The target is a DUF2007 domain-containing protein from Hymenobacter.

Target sequence: MHNDPTANNTQLVRHELQFASEANNEQLVAARELLTEHGFVVDTLAANEAVVTSAHGTDPDWQLIKEAFQQLNWPITHVTTAE

Starting minibinder: SSKREALREAERLLREAERAAREGGPEAAEEISKEFYRTVREYAKASGSKELRRVYFIHAVKVIMARVAGAKNLAEIILKALRSIIAFIKKMPD

Folding the sequences together gives this model.
């Protein structure tokens, strides 16, 4: 099989968000909206877990994202980024 | 044409959101605003403006938090956010 040089030519970056508390349903709805408005694709969003994907080079504004989650009373404690 | 086109579309969507707010209340205005934010996000990406990205995101967060808090004047808050974003785009370099 020929290796297609265009295969996987869009590099996606995965981010796992860690939290100190569990979200209620209202916080989950708002969190999905916040992440979507910042331009992420939301892969997983549950009471204790959020995993999102961005395109390589988009450089998420983590300061603003963390501030928004603080306002939501669901503060992010750590972000783990993997390629 | 990218700034002018973005403003034309954003202003069109603001007018539609104003009409939707009058006729269908905050829920109707919020549906139009989703298209507005999508348009502005694409222009922020095309123009490379991190400042525009920060501005529209701050306003989007304010509206989201107002809805969560059950604000009585949500339609006014939605429309104010859109107007503020348009004002910022007008001040951006061509």
């Amino acid at each position: 099989m020929h290796n297609d040089p265009t295969a996987n030519n869009t590099q996606l970056v995965r981010h796992e968000l860690q939290f100190a508390s569990e979200a209620n349903n209202e916080q989950l709805v708002a969190a999905r909206e916040l992440l979507t408005e910042h331009g992420f694709v939301v892969d997983t969003l549950a009471a204790n877990e959020a995993v999102v994907t961005s395109a390589h080079g988009t450089d998420p504004d983590w300061q603003l994202i963390k501030e928004a989650f603080q306002q939501l009373n669901w503060p992010i404690t750590h972000v783990t980024t993997a390629e | 044409s990218s700034k002018r086109e973005a403003l034309r579309e954003a202003e069109r969507l603001l007018r539609e959101a104003e009409r939707a707010a009058r006729e269908g209340g905050p829920e109707a205005a919020e549906e139009i605003s989703k298209e507005f934010y999508r348009t502005v996000r694409e222009y922020a990406k095309a123009s490379g403006s991190k400042e525009l990205r920060r501005v529209y995101f701050i306003h989007a967060v304010k509206v989201i938090m107002a809805r969560v808090a059950g604000a009585k004047n949500l339609a006014e808050i939605i429309l104010k956010a859109l107007r503020s974003i348009i004002a910022f785009i007008k001040k951006m370099p061509d």

Nothing here was measured at the bench: the structures and the effects on binding are all a model's predictions.

The first variant put Y37R into helix 2 of the starting binder. If I had to sum up its predicted effect in a word, it'd be neutral. Binder Y37 had rested against target E37, and the arginine kept that contact while adding a salt bridge to the same glutamate. Opposite charges suit each other, but an exposed ion pair competes with water, which may be why this one brought no net gain in this setting. The starting design remained the reference, meaning the best design so far, on which each variant was built and against which it was judged.

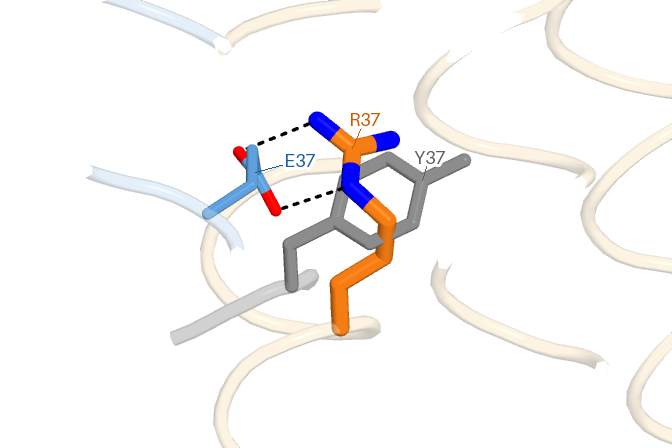
Binder edit Y37R beside target E37, with the old side chain in gray, the new one in orange and the target residue in blue. These views use one predicted model apiece and draw its polar contacts as dashes; a bond that most other predictions lack is treated as absent in the text.

Next came A44I, also in helix 2. With this edit made, the reference was predicted to be the better binder of the two. Neither alanine nor isoleucine touched the target consistently, so the changes appeared elsewhere. Binder K50 lost its salt bridge to target D59, binder R53 lost its hydrogen bond to the D59 backbone, and binder F57 came away from target A68, while binder V68 settled against target A30. The bulkier, branched side chain may have nudged the way the helices sat on the target. Alanine stayed.

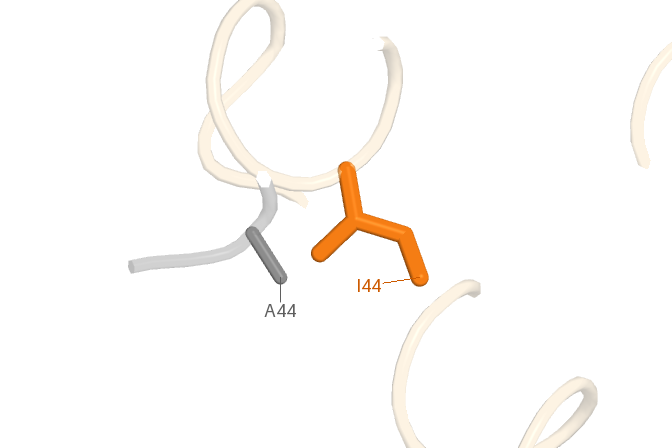
Binder edit A44I, with no target residue near enough to be drawn.

V68N, in the binder's helix 3, was expected to weaken the complex severely. The valine had only grazed target A30, yet with asparagine the model could not place the binder on the target with any certainty. So slight a contact hardly explains so large a loss. Asparagine is polar and a poor helix former, so it may have disturbed either the helix or the nonpolar edge of the interface. The edit was dropped.

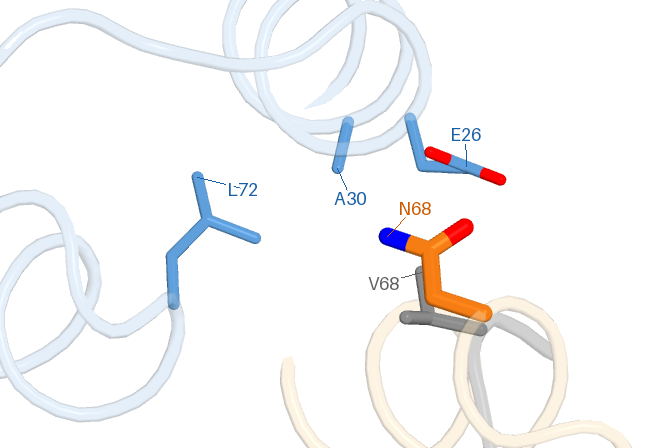
Binder edit V68N with target E26, A30 and L72.

Introduced one turn earlier in the same helix, M65E gave a predicted affinity that was badly compromised. Binder M65 had lain against target Q71 and L72, and the glutamate variant had no reliable bound arrangement to inspect. Methionine is flexible and greasy, a natural neighbour for leucine. My reading is that a carboxylate there would have to shed water with no positive partner to repay the cost, on a target face that was already acidic.

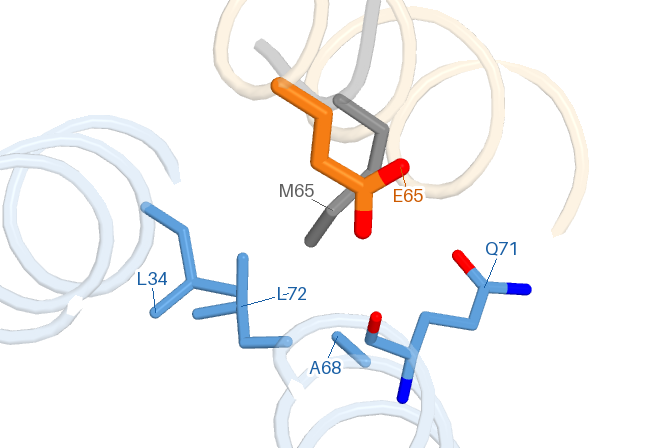
Binder edit M65E with target L34, A68, Q71 and L72.

The binder with R54G, near the start of helix 3, was modelled as a much weaker hit than the reference. R54 had done two jobs: its charged tip formed a salt bridge with target D61, and its side chain leaned on target L64. Glycine could do neither, and no convincing complex emerged. Glycine also loosens helices, so this variant alone could not separate the lost contacts from a less stable backbone.

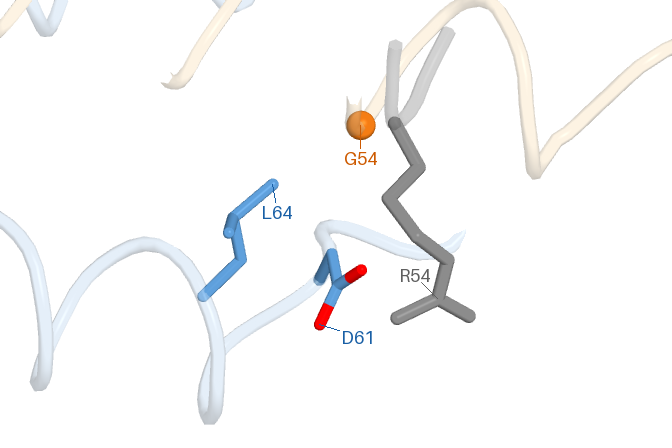
Binder edit R54G with target D61 and L64.

K72E reversed a charge in one of the binder's loops. Per the model, it probably did not alter affinity for the target. Neither the lysine nor the glutamate made a lasting contact across the interface, which suggests that the position lay too far from the target's acidic side chains for its charge to matter much. With nothing gained, the reference kept K72.

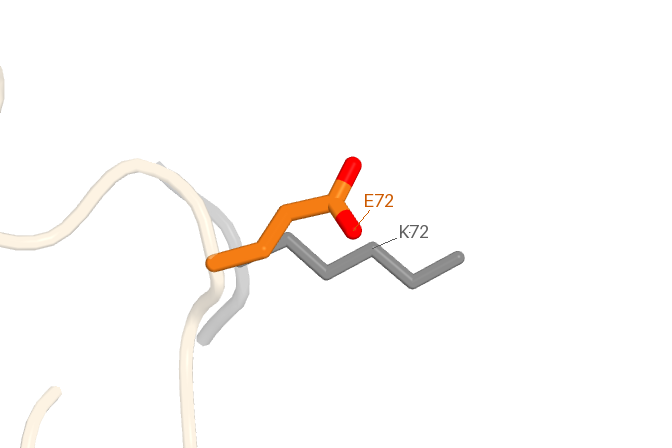
Binder edit K72E, with no target residue within drawing distance.

Back in helix 3, the next edit was F57N. My short verdict on the prediction would be: much worse. Binder F57 had sat in the middle of the interface, touching target L34, E37, H38, L64 and A68. With asparagine there, the model found no dependable way to seat the binder. The leucines and alanine make that part of the target largely nonpolar, and a polar amide was probably a poor thing to bury against it.

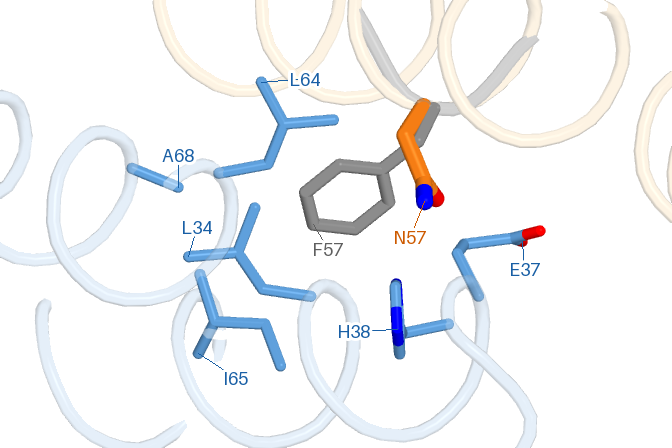
Binder edit F57N, with the variant laid onto the earlier design's pose, among target L34, E37, H38, L64, I65 and A68.

With R41L made in helix 2, the reference was still expected to bind the target better than the variant. Binder R41 had formed a salt bridge with target E37, whereas leucine found no stable partner. The surroundings adjusted: binder Y56 gained a hydrogen bond and close contact with target E37, and binder V68 met target A30, but binder A60 left E37 and binder R53 lost its hydrogen bond to the backbone of target D59. The new contacts apparently did not make up for those lost, so R41 was retained.

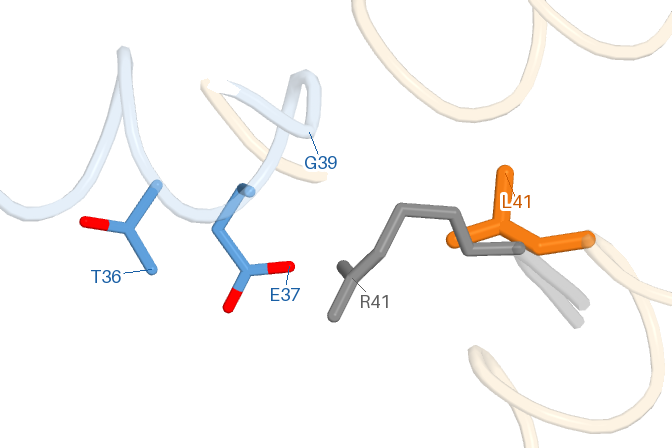
Binder edit R41L with target T36, E37 and G39.

I64F, in helix 3, was expected to leave the complex far weaker. Binder I64 had nestled among target A30, E33 and L34, and the phenylalanine variant gave no trustworthy placement. Both side chains are hydrophobic, so size and shape are the likelier explanation. A long, rigid ring may simply not have fitted where the compact isoleucine lay close against the target helix.

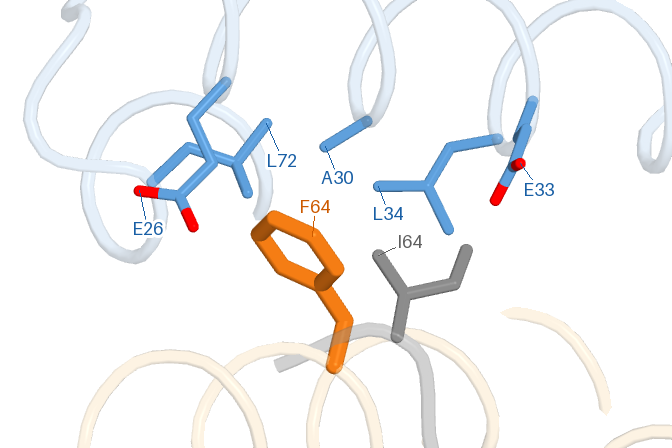
Binder edit I64F with target E26, A30, E33, L34 and L72.

When R54L went into the binder, the computed affinity fell sharply. Leucine is comfortable in a helix and could in principle have replaced the arginine's contact with target L64, but it had no charge to offer target D61, and the model could not settle on a bound position. That made backbone flexibility look insufficient as an explanation for the glycine result, and pointed toward the arginine's own interactions.

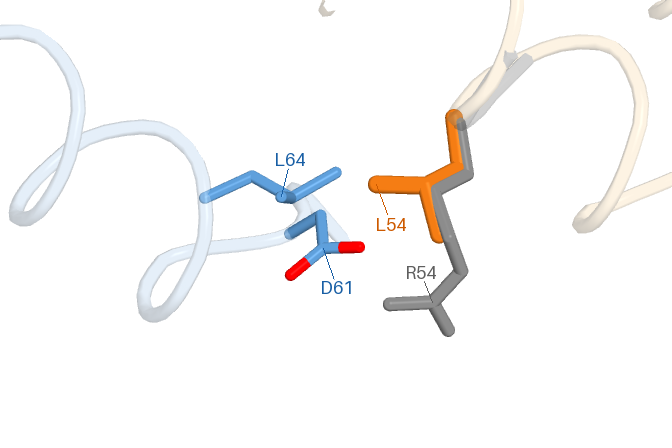
Binder edit R54L, with the variant overlaid on the earlier design's pose, beside target D61 and L64.

The same position then received R54M. That binder came out as a far weaker predicted hit than the reference, again without a well-defined complex. Methionine is a fair imitation of arginine's long, flexible stem, minus the charged tip. With glycine, leucine and methionine all faring so poorly, I would infer that the salt bridge to target D61 helped anchor this arrangement. R54 stayed in place.

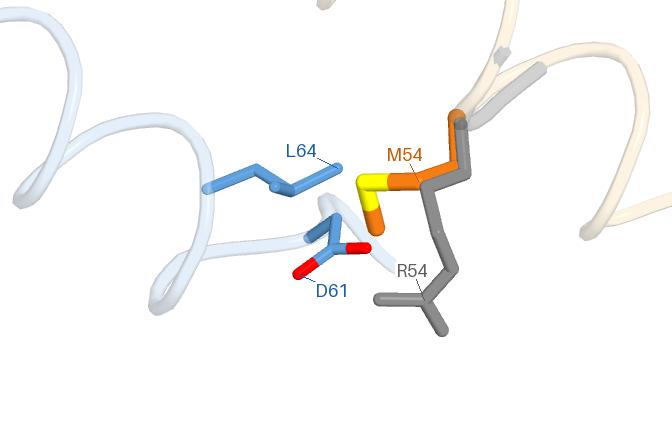
Binder edit R54M, with the variant laid onto the earlier design's pose, beside target D61 and L64.

According to the model, F57L probably lowered affinity a great deal. The contacts of the binder's ring with target L34, E37, H38, L64 and A68 gave way to a complex too uncertain to read. Unlike asparagine, leucine kept the position nonpolar, so hydrophobicity alone was evidently not enough. Its forked side chain may have been an awkward shape for the space that the flat ring had occupied.

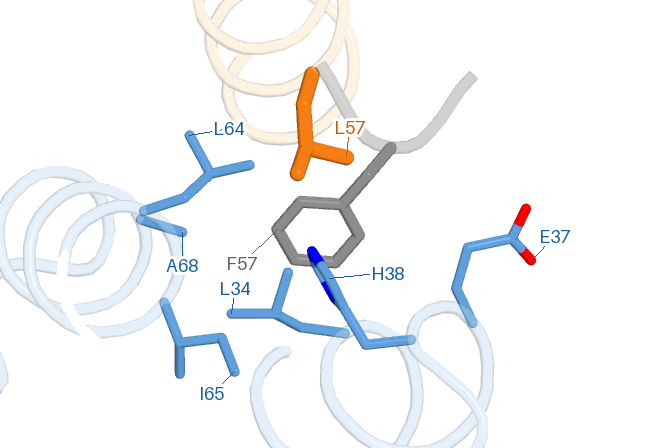
Binder edit F57L with target L34, E37, H38, L64, I65 and A68.

R67K exchanged one positive residue for another toward the end of helix 3. In a word, the prediction was better. Binder R67 had formed a salt bridge with target E33, and K67 formed one too, so the contacts do not explain the gain. Lysine is a little shorter and carries a more compact charge, which might have suited the spacing, but that is a guess. R67K was carried forward, and this variant became the reference.

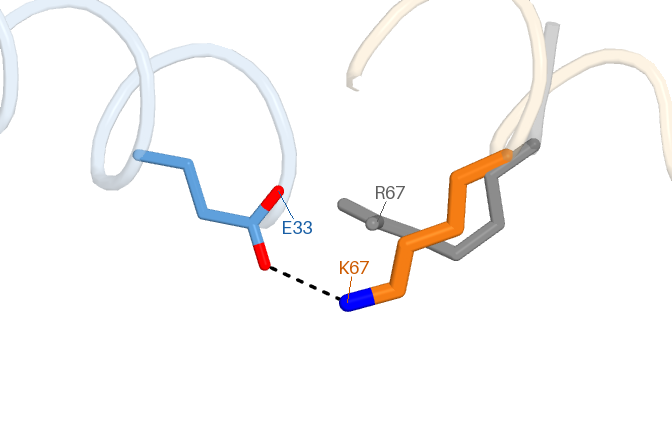
Binder edit R67K with target E33.

Once F57A was added, the new reference was predicted to be outperformed as a binder. In that reference, binder F57 touched target E37, H38, L64 and A68. The alanine instead sat against target E67 and A68, and the binder shifted on the target. In helix 2, binder R41 traded its salt bridge with target E37 and its contact with G39 for contacts with target H38 and L64. Binder K45 gained a hydrogen bond to the backbone of target D59, and binder Y37 lost touch with target E37.

A plausible reading is that a small, nonpolar, helix-friendly residue allowed a different fit that neither asparagine nor leucine could reach, though those two were tested before R67K was present. The lesson I take is that poor results with mid-sized replacements need not rule out a smaller one. The reference now carried F57A and R67K.

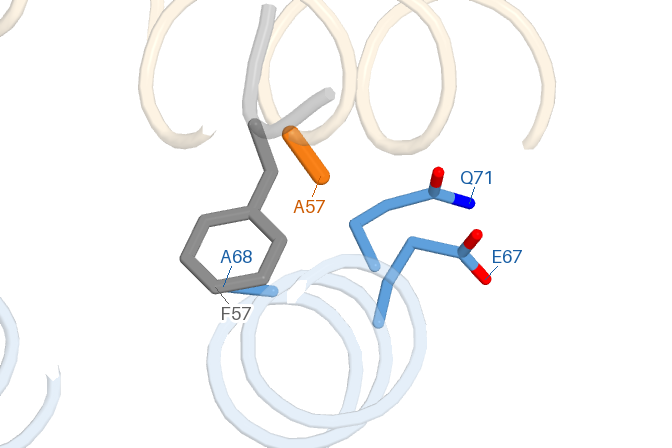
Binder edit F57A, with the old binder laid onto the new pose, beside target E67, A68 and Q71.

R53A, near the start of helix 3, was expected to weaken the complex. In the shifted arrangement it was binder R53 that formed a salt bridge with target D61, while also lying along target Q63 and L64. Alanine kept only the L64 contact. Binder Y56 picked up a hydrogen bond to target H38, but that seemingly fell short of replacing the arginine's charge and reach, and the edit was not kept.

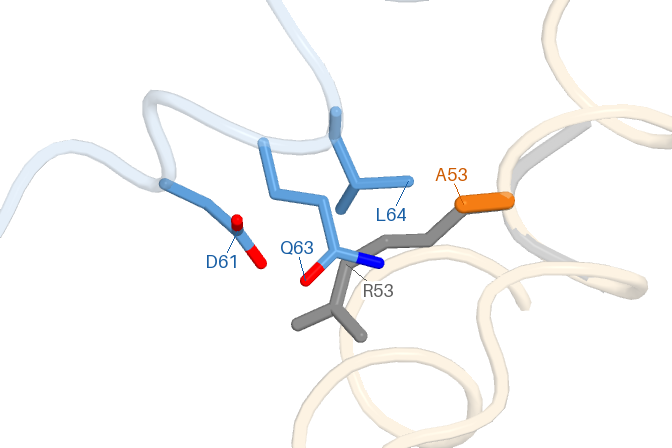
Binder edit R53A with target D61, Q63 and L64.

Placed at the other end of that helix, V68F left the modelled affinity heavily compromised. By now binder V68 was tucked against target E26, V29 and A30, and with phenylalanine the binder had no credible position on the target. The ring was probably too bulky for so close an approach. Together with the asparagine result in the earlier arrangement, this suggested that the position needed to be both compact and nonpolar.

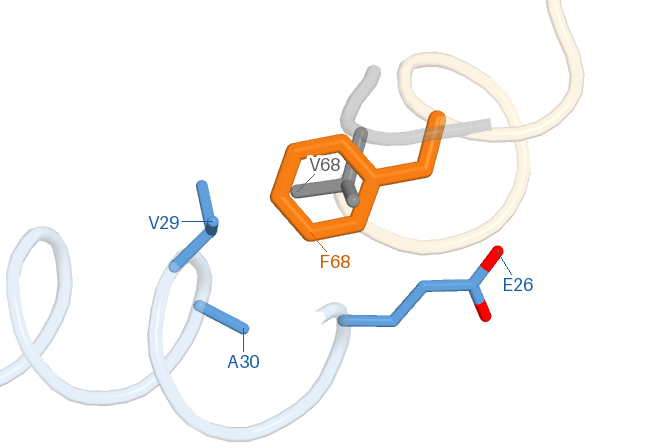
Binder edit V68F, with the variant overlaid on the earlier design's pose, beside target E26, V29 and A30.

The binder with R53E was predicted to be a much weaker hit than the reference. The edit put a negative charge where arginine had paired with target D61 and touched Q63 and L64, and the model no longer arrived at a clear complex. Removing the charge with alanine had hurt, and reversing it hurt more. That order fits an attraction to D61 being first lost and then turned into repulsion.

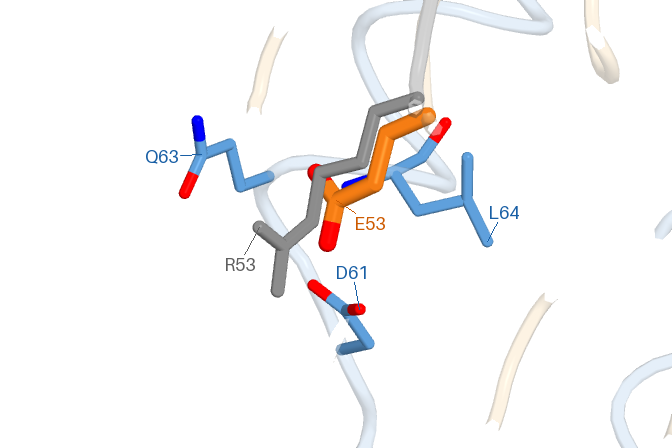
Binder edit R53E, with the variant laid onto the earlier design's pose, beside target D61, Q63 and L64.

Y37R then came up again, this time on the binder carrying F57A and R67K. Per the model, it probably boosted affinity. Here the tyrosine had no persistent contact with the target, and the arginine reached target E37 to form a salt bridge. Binder R41 also regained its own bridge to E37. On the other side of the ledger, binder E30 came close to the like charge of E37, and binder Y56 lost contact with target H38.

The same edit had been neutral in the starting design, perhaps because it then replaced a tyrosine that was already contributing, whereas now it replaced an idle one. An edit's worth can depend on the rest of the binder. This variant became the reference.

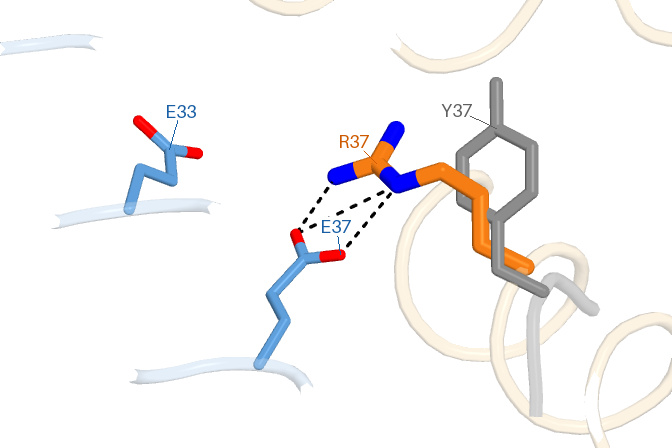
Binder edit Y37R with target E33 and E37.

S84K added a positive charge to the binder's helix 4. If one word had to cover the predicted effect, it would be neutral. Neither serine nor lysine engaged the target steadily, and a new contact between binder K50 and target Q63 made no evident difference. Extra positive charge seemed to offer little without an acidic partner in reach, so S84 stayed.

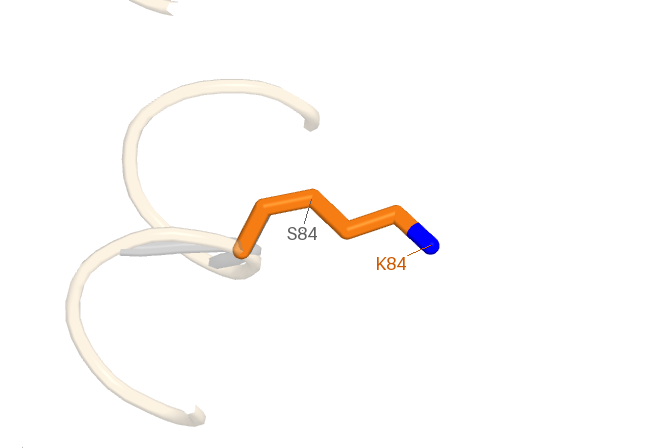
Binder edit S84K, with no target residue close enough to be drawn.

The best design overall carried Y37R, F57A and R67K. It was predicted to bind far better than the starting design, and its interface was modelled with confidence.

Final sequence: SSKREALREAERLLREAERAAREGGPEAAEEISKEFRRTVREYAKASGSKELRRVYAIHAVKVIMAKVAGAKNLAEIILKALRSIIAFIKKMPD

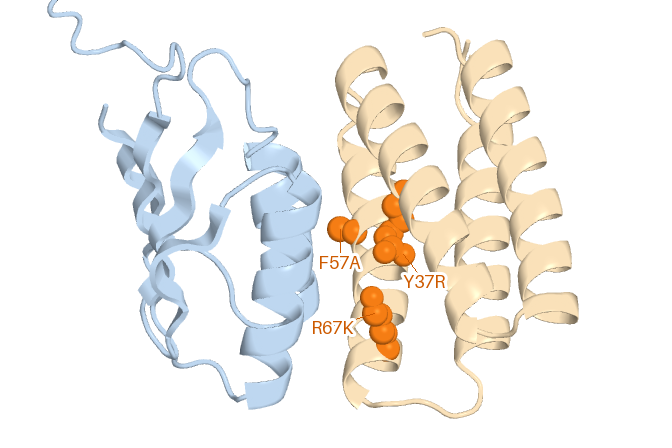
The whole final complex, with the target in pale blue, the binder in pale orange and the side chains changed by Y37R, F57A and R67K as orange spheres.

For this target, the predictions favor a nonpolar strip along binder helix 3, with side chains of the proper size. In the final model, binder A57 met target E67 and A68, and binder I58 met target Q71. Binder V61 sat among target L34, A68, Q71 and L72, binder I64 against target A30, E33 and L34, binder M65 against target L72, and binder V68 against target E26, V29 and A30. Alanine was the best residue tried at position 57, and the compact aliphatic residues at 64 and 68 did far better than phenylalanine. Positions 58 and 61 were never varied, so the case for them rests on contacts alone.

Around that strip, the predictions favor long, positive side chains that each reach an acidic partner: binder R37 and R41 for target E37, binder K45 for target D59, binder R53 for target D61, and binder K67, in preference to arginine, for target E33. I would also keep binder R54, although its replacements were tested only before the shift, and in the final model it lay against target E67 instead of pairing with D61.

The predictions argue against polar or acidic residues at binder positions 57, 65 and 68, leucine at 57, aromatic bulk at 64 and 68, isoleucine at 44, and loss of the positive charge at 41, 53 or 54. Charge edits away from the interface, at 72 and 84, made little difference, so the favored place for a positive charge is directly opposite one of the target's carboxylates.